Target: cystatin domain-containing protein from Trichinella pseudospiralis, numbered from the first residue shown: MKLMYCILVVLLLAFNEAQEEEDSAPQIGMTGGTLRYDVSDQVVQEKVRKGVFEWDKRRNDGKYHLLQYAVEGSRSGILSSFKILLADAVCSVRTDVFNRYEDVYSHCTRRGSPRECVLEFRYLDERNSEVEC

Starting design, a nanobody, also numbered straight along the chain: QVQLVETGGGLVQAGGSLRLSCAASGSTSSIKVMGWFRQAPGKEREFVATIYLEFGVTYYADSVKGRFTISRDNGKNMVYLQMHSLKPEDTAIYYCAASLGFRLRTVEEASYWGQGTQVTVSS

Every structure here is a computed model, and whether an edit helped, hurt or left binding unchanged was likewise judged by computation, not measured.

## Trial 1: Y52I/F102R

This variant put isoleucine at Y52 in CDR2 and arginine at F102 in CDR3. It is predicted to bind far worse than the starting design, which remained the incumbent. Y52 had packed on the target's V118 and hydrogen-bonded to its E120, while F102 packed on E120, E130, V131 and E132. The model could not place the variant reliably, so its new contacts can't be read. Arginine's charge might have suited those glutamates, so the loss of a flat aromatic surface probably mattered more, though Y52I may share the blame.

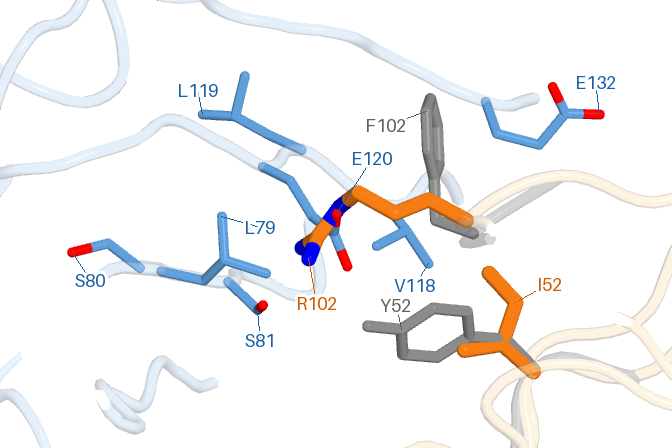
Close-up of Y52I and F102R laid onto the earlier design's pose, with the old side chains in gray, the new ones in orange and target residues, including V118, E120 and E132, in blue. Dashes in these pictures mark polar contacts in a single prediction; the discussion ignores those that don't recur across predictions.

## Trial 2: V57F/L100T

Here V57 in CDR2 became phenylalanine and L100 in CDR3 became threonine. The variant scores far below the incumbent in the prediction, so the starting design stayed. V57 had packed on the target's K83, E116 and V118; L100 had no lasting contact with the target. No dependable placement came out for the variant. Phenylalanine is much bulkier than valine and may not fit among those three residues, but the pair was never separated.

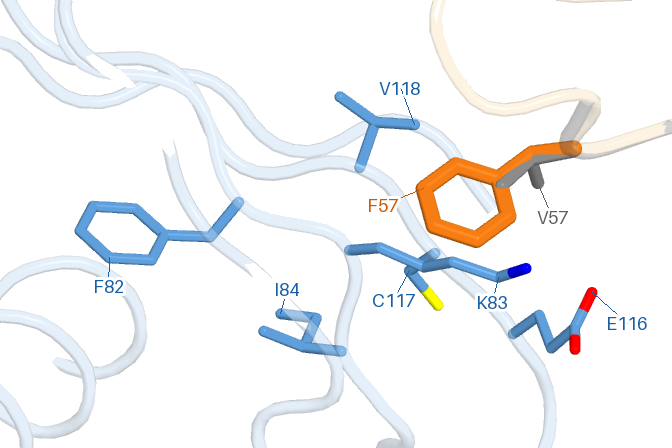
Close-up of V57F laid onto the earlier design's pose, with the target's K83, E116 and V118 among the residues drawn.

## Trial 3: E54N/R105L

E54 in CDR2 was changed to asparagine and R105 in CDR3 to leucine. Together the edits are expected to hurt binding badly, and the starting design was kept. E54 had hydrogen-bonded to the target's S74. R105 had formed a salt bridge with E132 and a hydrogen bond to the backbone of C133. The variant's own contacts are unknown, since its modelled position was unreliable. Leucine has no charge to pair with E132, which is a likely part of the problem.

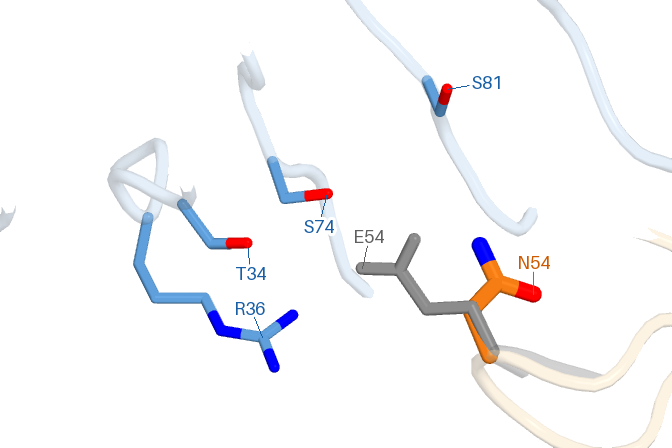
Close-up of E54N laid onto the earlier design's pose, with the target's R36, S74 and S81 among the residues drawn.

## Trial 4: F102Y/R105L

This variant made F102 a tyrosine and again made R105 a leucine. It comes out far behind the incumbent in the prediction, leaving the starting design in place. F102 had packed on the target's E120, E130, V131 and E132, and R105 had held E132 by a salt bridge. Once more there was no trustworthy pose to compare. The missing positive charge at 105 is again a plausible cause, and how much the tyrosine's added hydroxyl contributed can't be told.

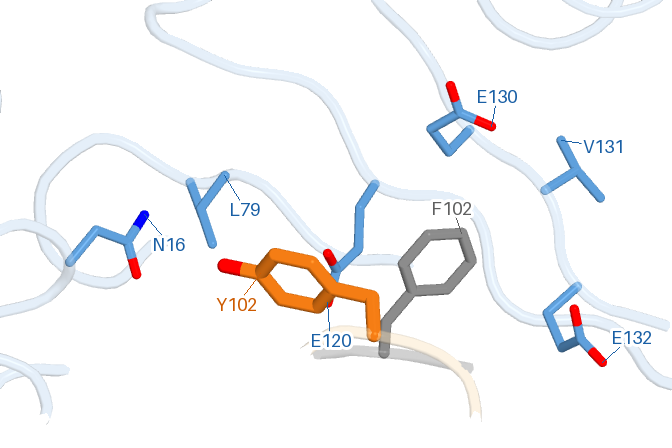
Close-up of F102Y laid onto the earlier design's pose, with the target's E120, E130, V131 and E132 among the residues drawn.

## Trial 5: K32R/F55Y

K32 in CDR1 became arginine and F55 in CDR2 became tyrosine. The result is a much poorer predicted binder, and the starting design carried on. K32 had a salt bridge with the target's E120. F55 packed on E72, S81, F82, K83 and V118, and its backbone hydrogen-bonded to K83. The variant's position was too uncertain to show what replaced these. Since arginine keeps the positive charge, the extra hydroxyl on the buried-looking ring at 55 is the likelier suspect, but only a suspect.

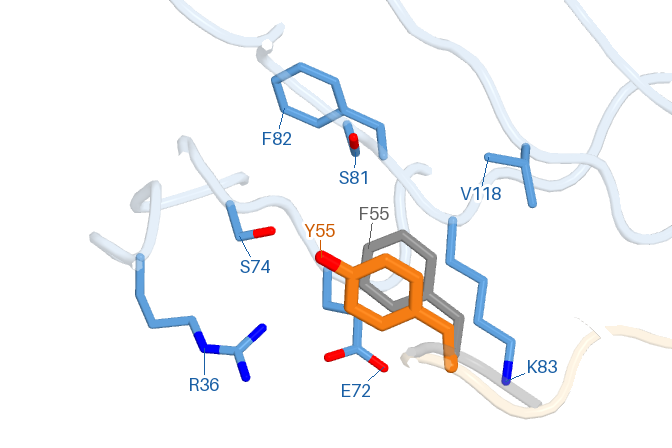
Close-up of F55Y laid onto the earlier design's pose, with the target's E72, F82, K83 and V118 among the residues drawn.

## Trial 6: T28V/R105K

T28 in CDR1 was changed to valine and R105 to lysine. This variant is predicted to improve binding over the starting design, and it became the incumbent. T28 had no stable contact with the target, whereas V28 packed on the target's P26, Q27 and I28. K105 kept the salt bridge with E132 but not the hydrogen bond to C133's backbone. The nanobody also shifted: the backbones of its S29 and I31 hydrogen-bonded to those of the target's M30 and G29, and its L53 packed on I28. Valine's nonpolar side chain probably suits P26 and I28, though R105K came along with it.

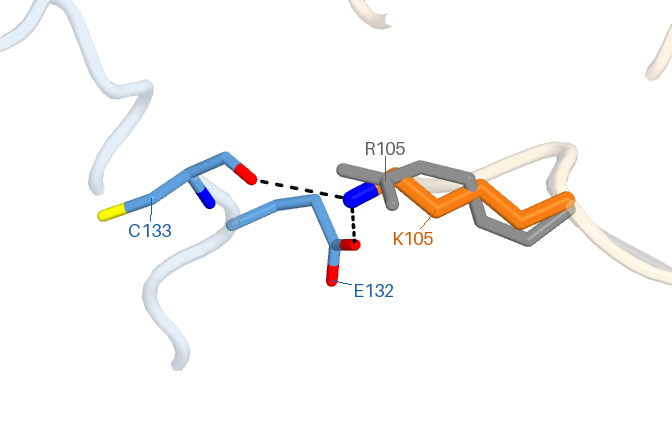
Close-up of R105K, with the old binder laid onto the new pose and the target's E132 and C133 drawn.

## Trial 7: G26A/F55E

The edits were G26 to alanine in CDR1 and F55 to glutamate in CDR2. Binding is predicted to be greatly impaired, so the incumbent from trial 6 stayed. G26 had made no steady contact with the target, while F55 had its broad packing on E72, S81, F82, K83 and V118. The model did not settle on a credible arrangement. A negative charge in place of an aromatic ring, close to the target's E72, is a likely reason.

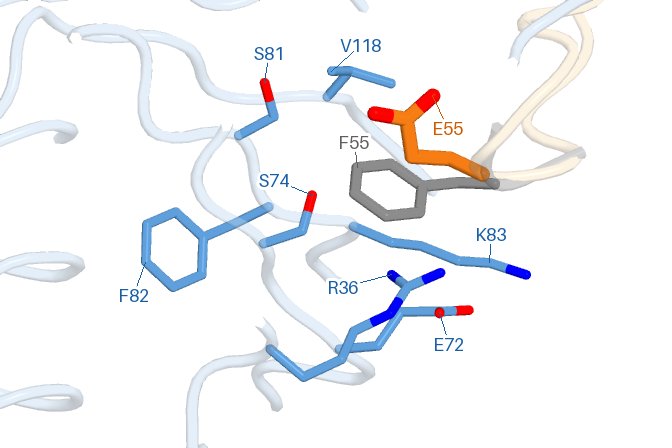
Close-up of F55E laid onto the earlier design's pose, with the target's E72, F82, K83 and V118 among the residues drawn.

## Trial 8: F102I/L104S

In CDR3, F102 became isoleucine and L104 became serine. The variant scores above the incumbent and replaced it. I102 still packed on the target's E120, E130, V131 and E132, but no longer on V118. S104 made only marginal contact with E132, where L104 had made none that lasted. Elsewhere, the two backbone hydrogen bonds from S29 and I31 disappeared, as did F55's packing on V118. More was lost than gained on this list, so the contacts don't explain the better prediction.

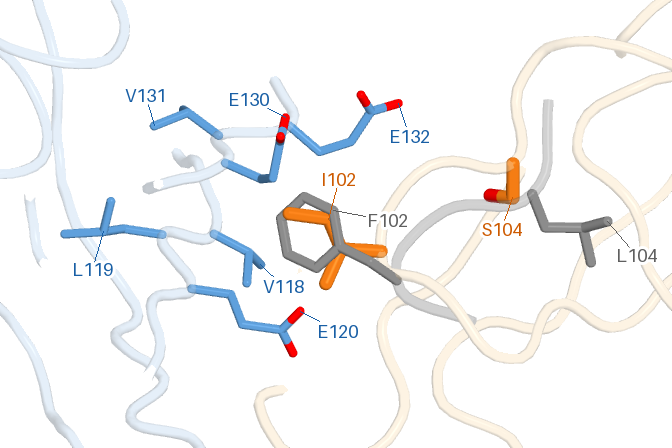
Close-up of F102I and L104S, with the target's V118, E120, E130, V131 and E132 among the residues drawn.

## Trial 9: I31N/Y52F

I31 in CDR1 became asparagine and Y52 became phenylalanine. This variant is expected to bind far more weakly than the incumbent, which was retained. I31 had only grazed the target's I28 and G29, and N31 lost even that. F52 packed on V118 just as Y52 had. The pose moved, and V28 lost its packing on Q27 and I28, while L53 lost I28. Polar asparagine may suit the area around I28 less well than isoleucine, but the contacts don't clear Y52F.

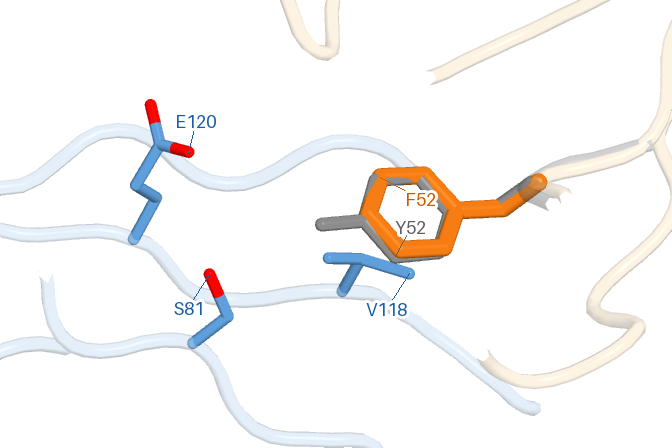
Close-up of Y52F, with the target's S81, V118 and E120 drawn.

## Trial 10: V28D/F55L

V28 was changed to aspartate and F55 to leucine. The prediction puts the variant far below the incumbent, which was unchanged. D28 lost all of V28's packing on the target's P26, Q27 and I28. L55, by contrast, kept the packing on E72, S81, F82 and K83 and the backbone hydrogen bond to K83. The binder's L53 and N74 also came away from I28. A charged side chain is a poor match for P26 and I28, which probably hurt, though leucine's smaller, non-aromatic surface could have too.

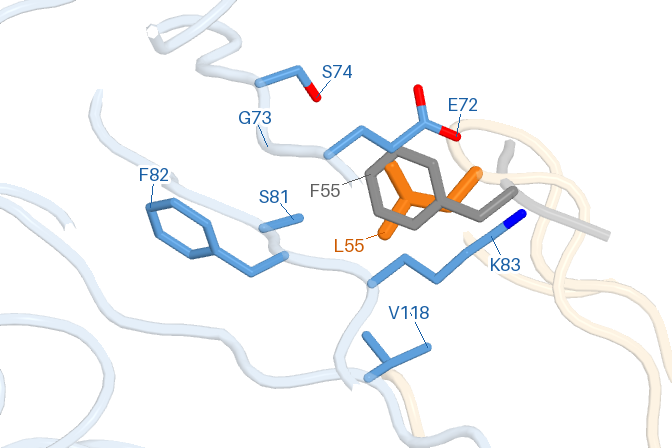
Close-up of F55L, with the target's E72, S81, F82, K83 and V118 among the residues drawn.

## Trial 11: V28T/L53P

This one returned position 28 to threonine and put proline at L53 in CDR2. It is a far poorer predicted binder than the incumbent, which held its place. V28 had packed on the target's P26, Q27 and I28, and L53 on I28 and G29; neither replacement kept a steady contact. The pose shifted, and the binder also lost V57's packing on E116, N74's on I28 and N77's hydrogen bond to P26's backbone. Threonine is more polar than valine, which may explain part of the loss around P26 and I28.

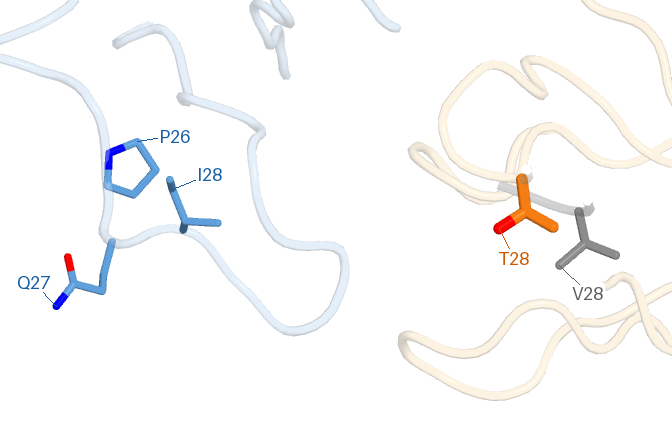
Close-up of V28T, with the target's P26, Q27 and I28 drawn.

## Trial 12: V28L/K105M

V28 became leucine and K105 became methionine. Binding is predicted to suffer severely, and the trial 8 design remained the incumbent. V28 had its packing on P26, Q27 and I28. K105 packed on the target's E132, formed a salt bridge with it and hydrogen-bonded to C133's backbone. With no reliable placement, the replacements can't be assessed directly. Methionine carries no charge for E132, which is the plainer explanation; V28L remains untested by itself.

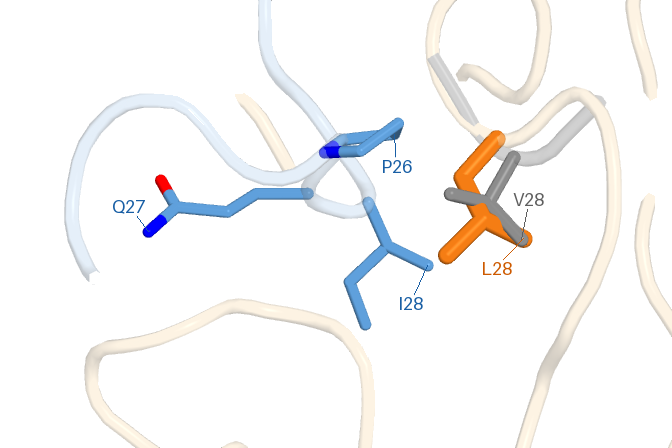
Close-up of V28L laid onto the earlier design's pose, with the target's P26, Q27 and I28 drawn.

## Trial 13: Y52W/I102M

Y52 was changed to tryptophan and I102 to methionine. The variant falls far behind the incumbent in the prediction and was not carried forward. Y52 had packed on the target's V118, and I102 on E120, E130, V131 and E132. The modelled complex was too uncertain to show new contacts. Tryptophan's larger size may be a problem beside V118, but nothing here separates it from I102M.

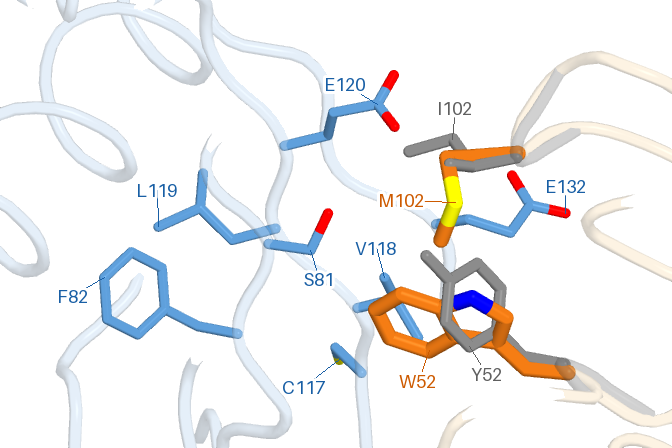
Close-up of Y52W and I102M laid onto the earlier design's pose, with the target's S81, V118, E120 and E132 among the residues drawn.

## Trial 14: I102R/K105N

In CDR3, I102 became arginine and K105 became asparagine. This pairing is expected to hurt binding greatly, so the incumbent stood. I102 had packed on the target's E120, E130, V131 and E132, and K105 had its salt bridge with E132 and hydrogen bond to C133's backbone. No firm pose emerged. Neutral asparagine can't replace that salt bridge, a probable contributor, while arginine's own effect stays unresolved.

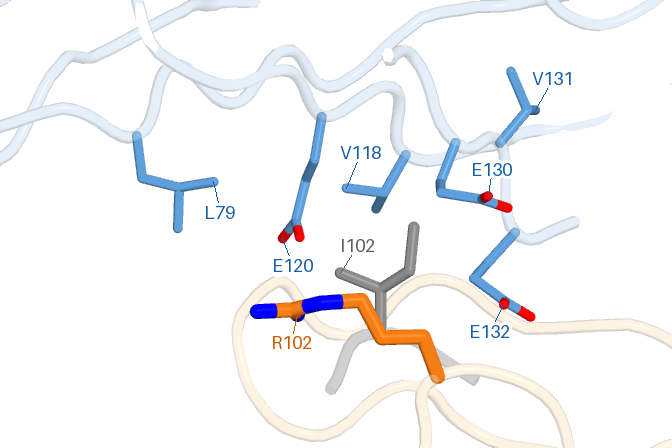
Close-up of I102R, with the target's V118, E120, E130, V131 and E132 among the residues drawn.

## Trial 15: Y52L/I102M

Y52 became leucine, and I102 again became methionine. The variant ranks far below the incumbent as a predicted binder, and the trial 8 design was kept. The contacts at stake were Y52's packing on V118 and I102's on E120, E130, V131 and E132. The model again gave no position worth interpreting. Both new side chains are nonpolar, so hydrophobicity alone evidently isn't enough, and the contacts offer no clearer reason.

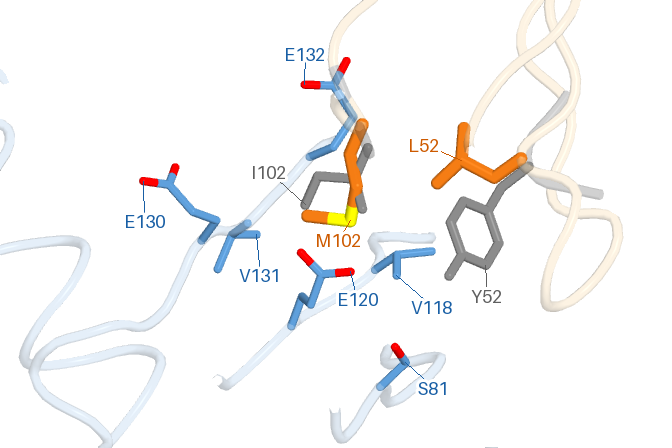
Close-up of Y52L and I102M, with the target's V118, E120, E130, V131 and E132 among the residues drawn.

## Trial 16: S29R/Y52N

S29 in CDR1 became arginine and Y52 became asparagine. The variant comes out ahead of the incumbent in the prediction and took over from it. R29 made no stable contact with the target, where S29 had only brushed Q27 and M30. N52 still packed on V118. F55 regained V118, and S104 now hydrogen-bonded to E132 through both its backbone and its side chain. In exchange, V28 lost Q27 and I28, and L53 lost I28. The new hold on E132 may account for the gain, but neither edit can be credited separately.

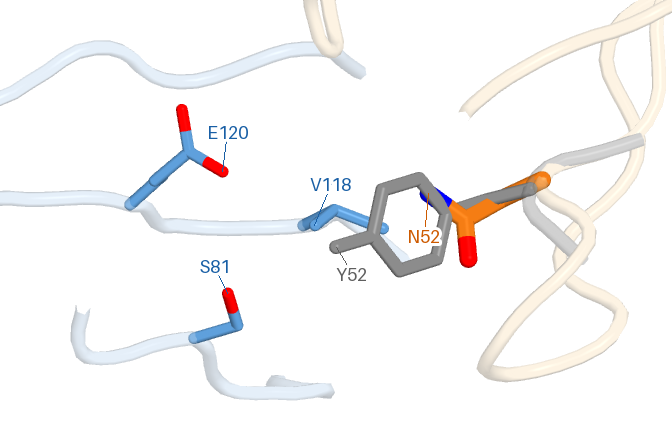
Close-up of Y52N, with the target's S81, V118 and E120 drawn.

## Trial 17: Y59F/K105Q

Y59 in CDR2 became phenylalanine and K105 became glutamine. Predicted binding is much worse than the incumbent's, so the trial 16 design stayed. Y59 had packed on the target's E132 and C133 and hydrogen-bonded to E132's backbone; F59 merely skimmed E116 and V118. K105 had packed on E132 and hydrogen-bonded to C133's backbone, but Q105 held nothing steadily. The pose shifted, and S104 lost both hydrogen bonds to E132. Phenylalanine lacks the hydroxyl that tyrosine uses for hydrogen bonding, a likely part of the failure.

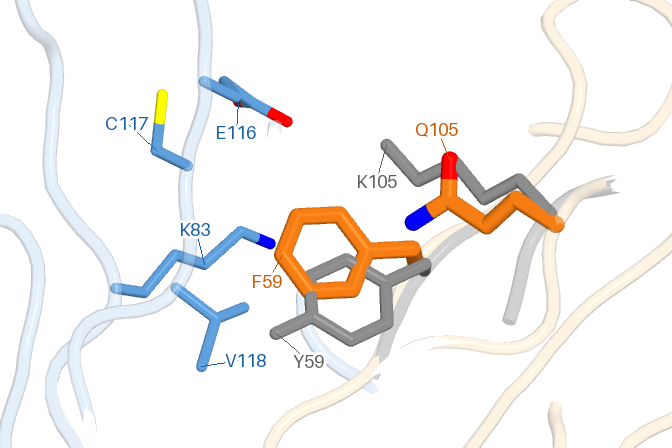
Close-up of Y59F and K105Q, with the old binder laid onto the new pose and the target's K83, E116, C117 and V118 drawn.

## Trial 18: N52Y/S104L

This variant restored tyrosine at 52 and leucine at 104. It is predicted to bind far less well than the incumbent, which was kept. Y52 packed on V118 and gained a hydrogen bond to the target's S81, but L104 lost both of S104's hydrogen bonds to E132. After a shift in pose, E54 formed a salt bridge with the target's R36 and K105 one with E132, while F55 lost V118. Nonpolar leucine can't replace serine's side-chain hydrogen bond, which may have outweighed the gains.

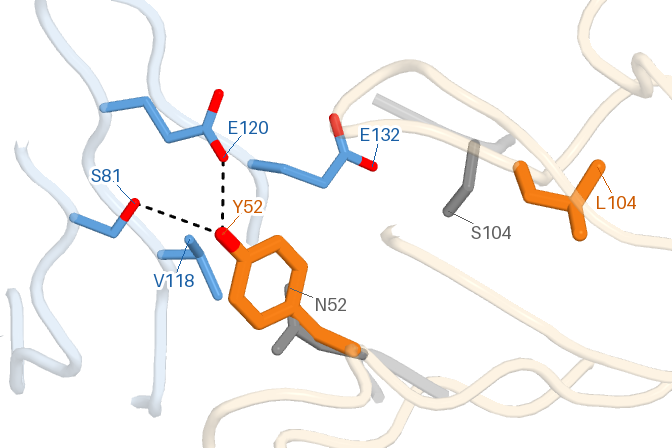
Close-up of N52Y and S104L, with the target's S81, V118, E120 and E132 drawn.

## The overall best

The best design is the one from trial 16, predicted to bind far better than the start. It carries T28V, S29R, Y52N, F102I, L104S and R105K: QVQLVETGGGLVQAGGSLRLSCAASGSVRSIKVMGWFRQAPGKEREFVATINLEFGVTYYADSVKGRFTISRDNGKNMVYLQMHSLKPEDTAIYYCAASLGIRSKTVEEASYWGQGTQVTVSS

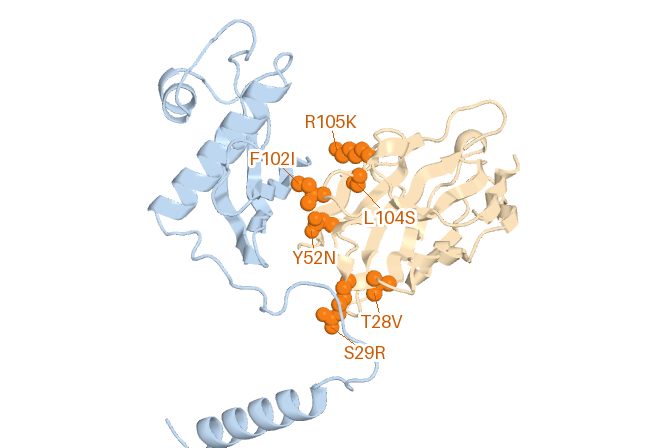
The whole final complex, with the target in pale blue, the binder in pale orange and the side chains that differ from the start as orange spheres.

## What this target wants from a binder

Every trial changed two residues, so these are leanings in the predictions, not isolated effects.

The predictions favor F55 in CDR2 as the central hydrophobic contact, on E72, S81, F82, K83 and V118. Tyrosine, glutamate and leucine there all came in losing pairs. Next to it, V57 and Y59 are best left alone: phenylalanine lost at both, and Y59's hydroxyl has a clear role at E132's backbone. Position 52 accepted tyrosine and asparagine, while isoleucine, phenylalanine, tryptophan and leucine all appeared in losing variants.

In CDR3, position 102 should present phenylalanine or isoleucine to E120, E130, V131 and E132. Tyrosine, arginine and methionine did poorly in company. Position 105 gives the most consistent lesson: keep it basic, because arginine and lysine served, while leucine, methionine, asparagine and glutamine all went with large predicted losses. Serine at 104 looks useful for its hydrogen bonds to E132.

In CDR1, K32 offers a positive charge to E120 and is worth keeping. Valine at 28 was carried forward, but much of its packing was gone in the best design, so its value there is uncertain. Avoid placing acidic residues near the target's glutamates; the binder's own E109 sits close to E132 and was never tested.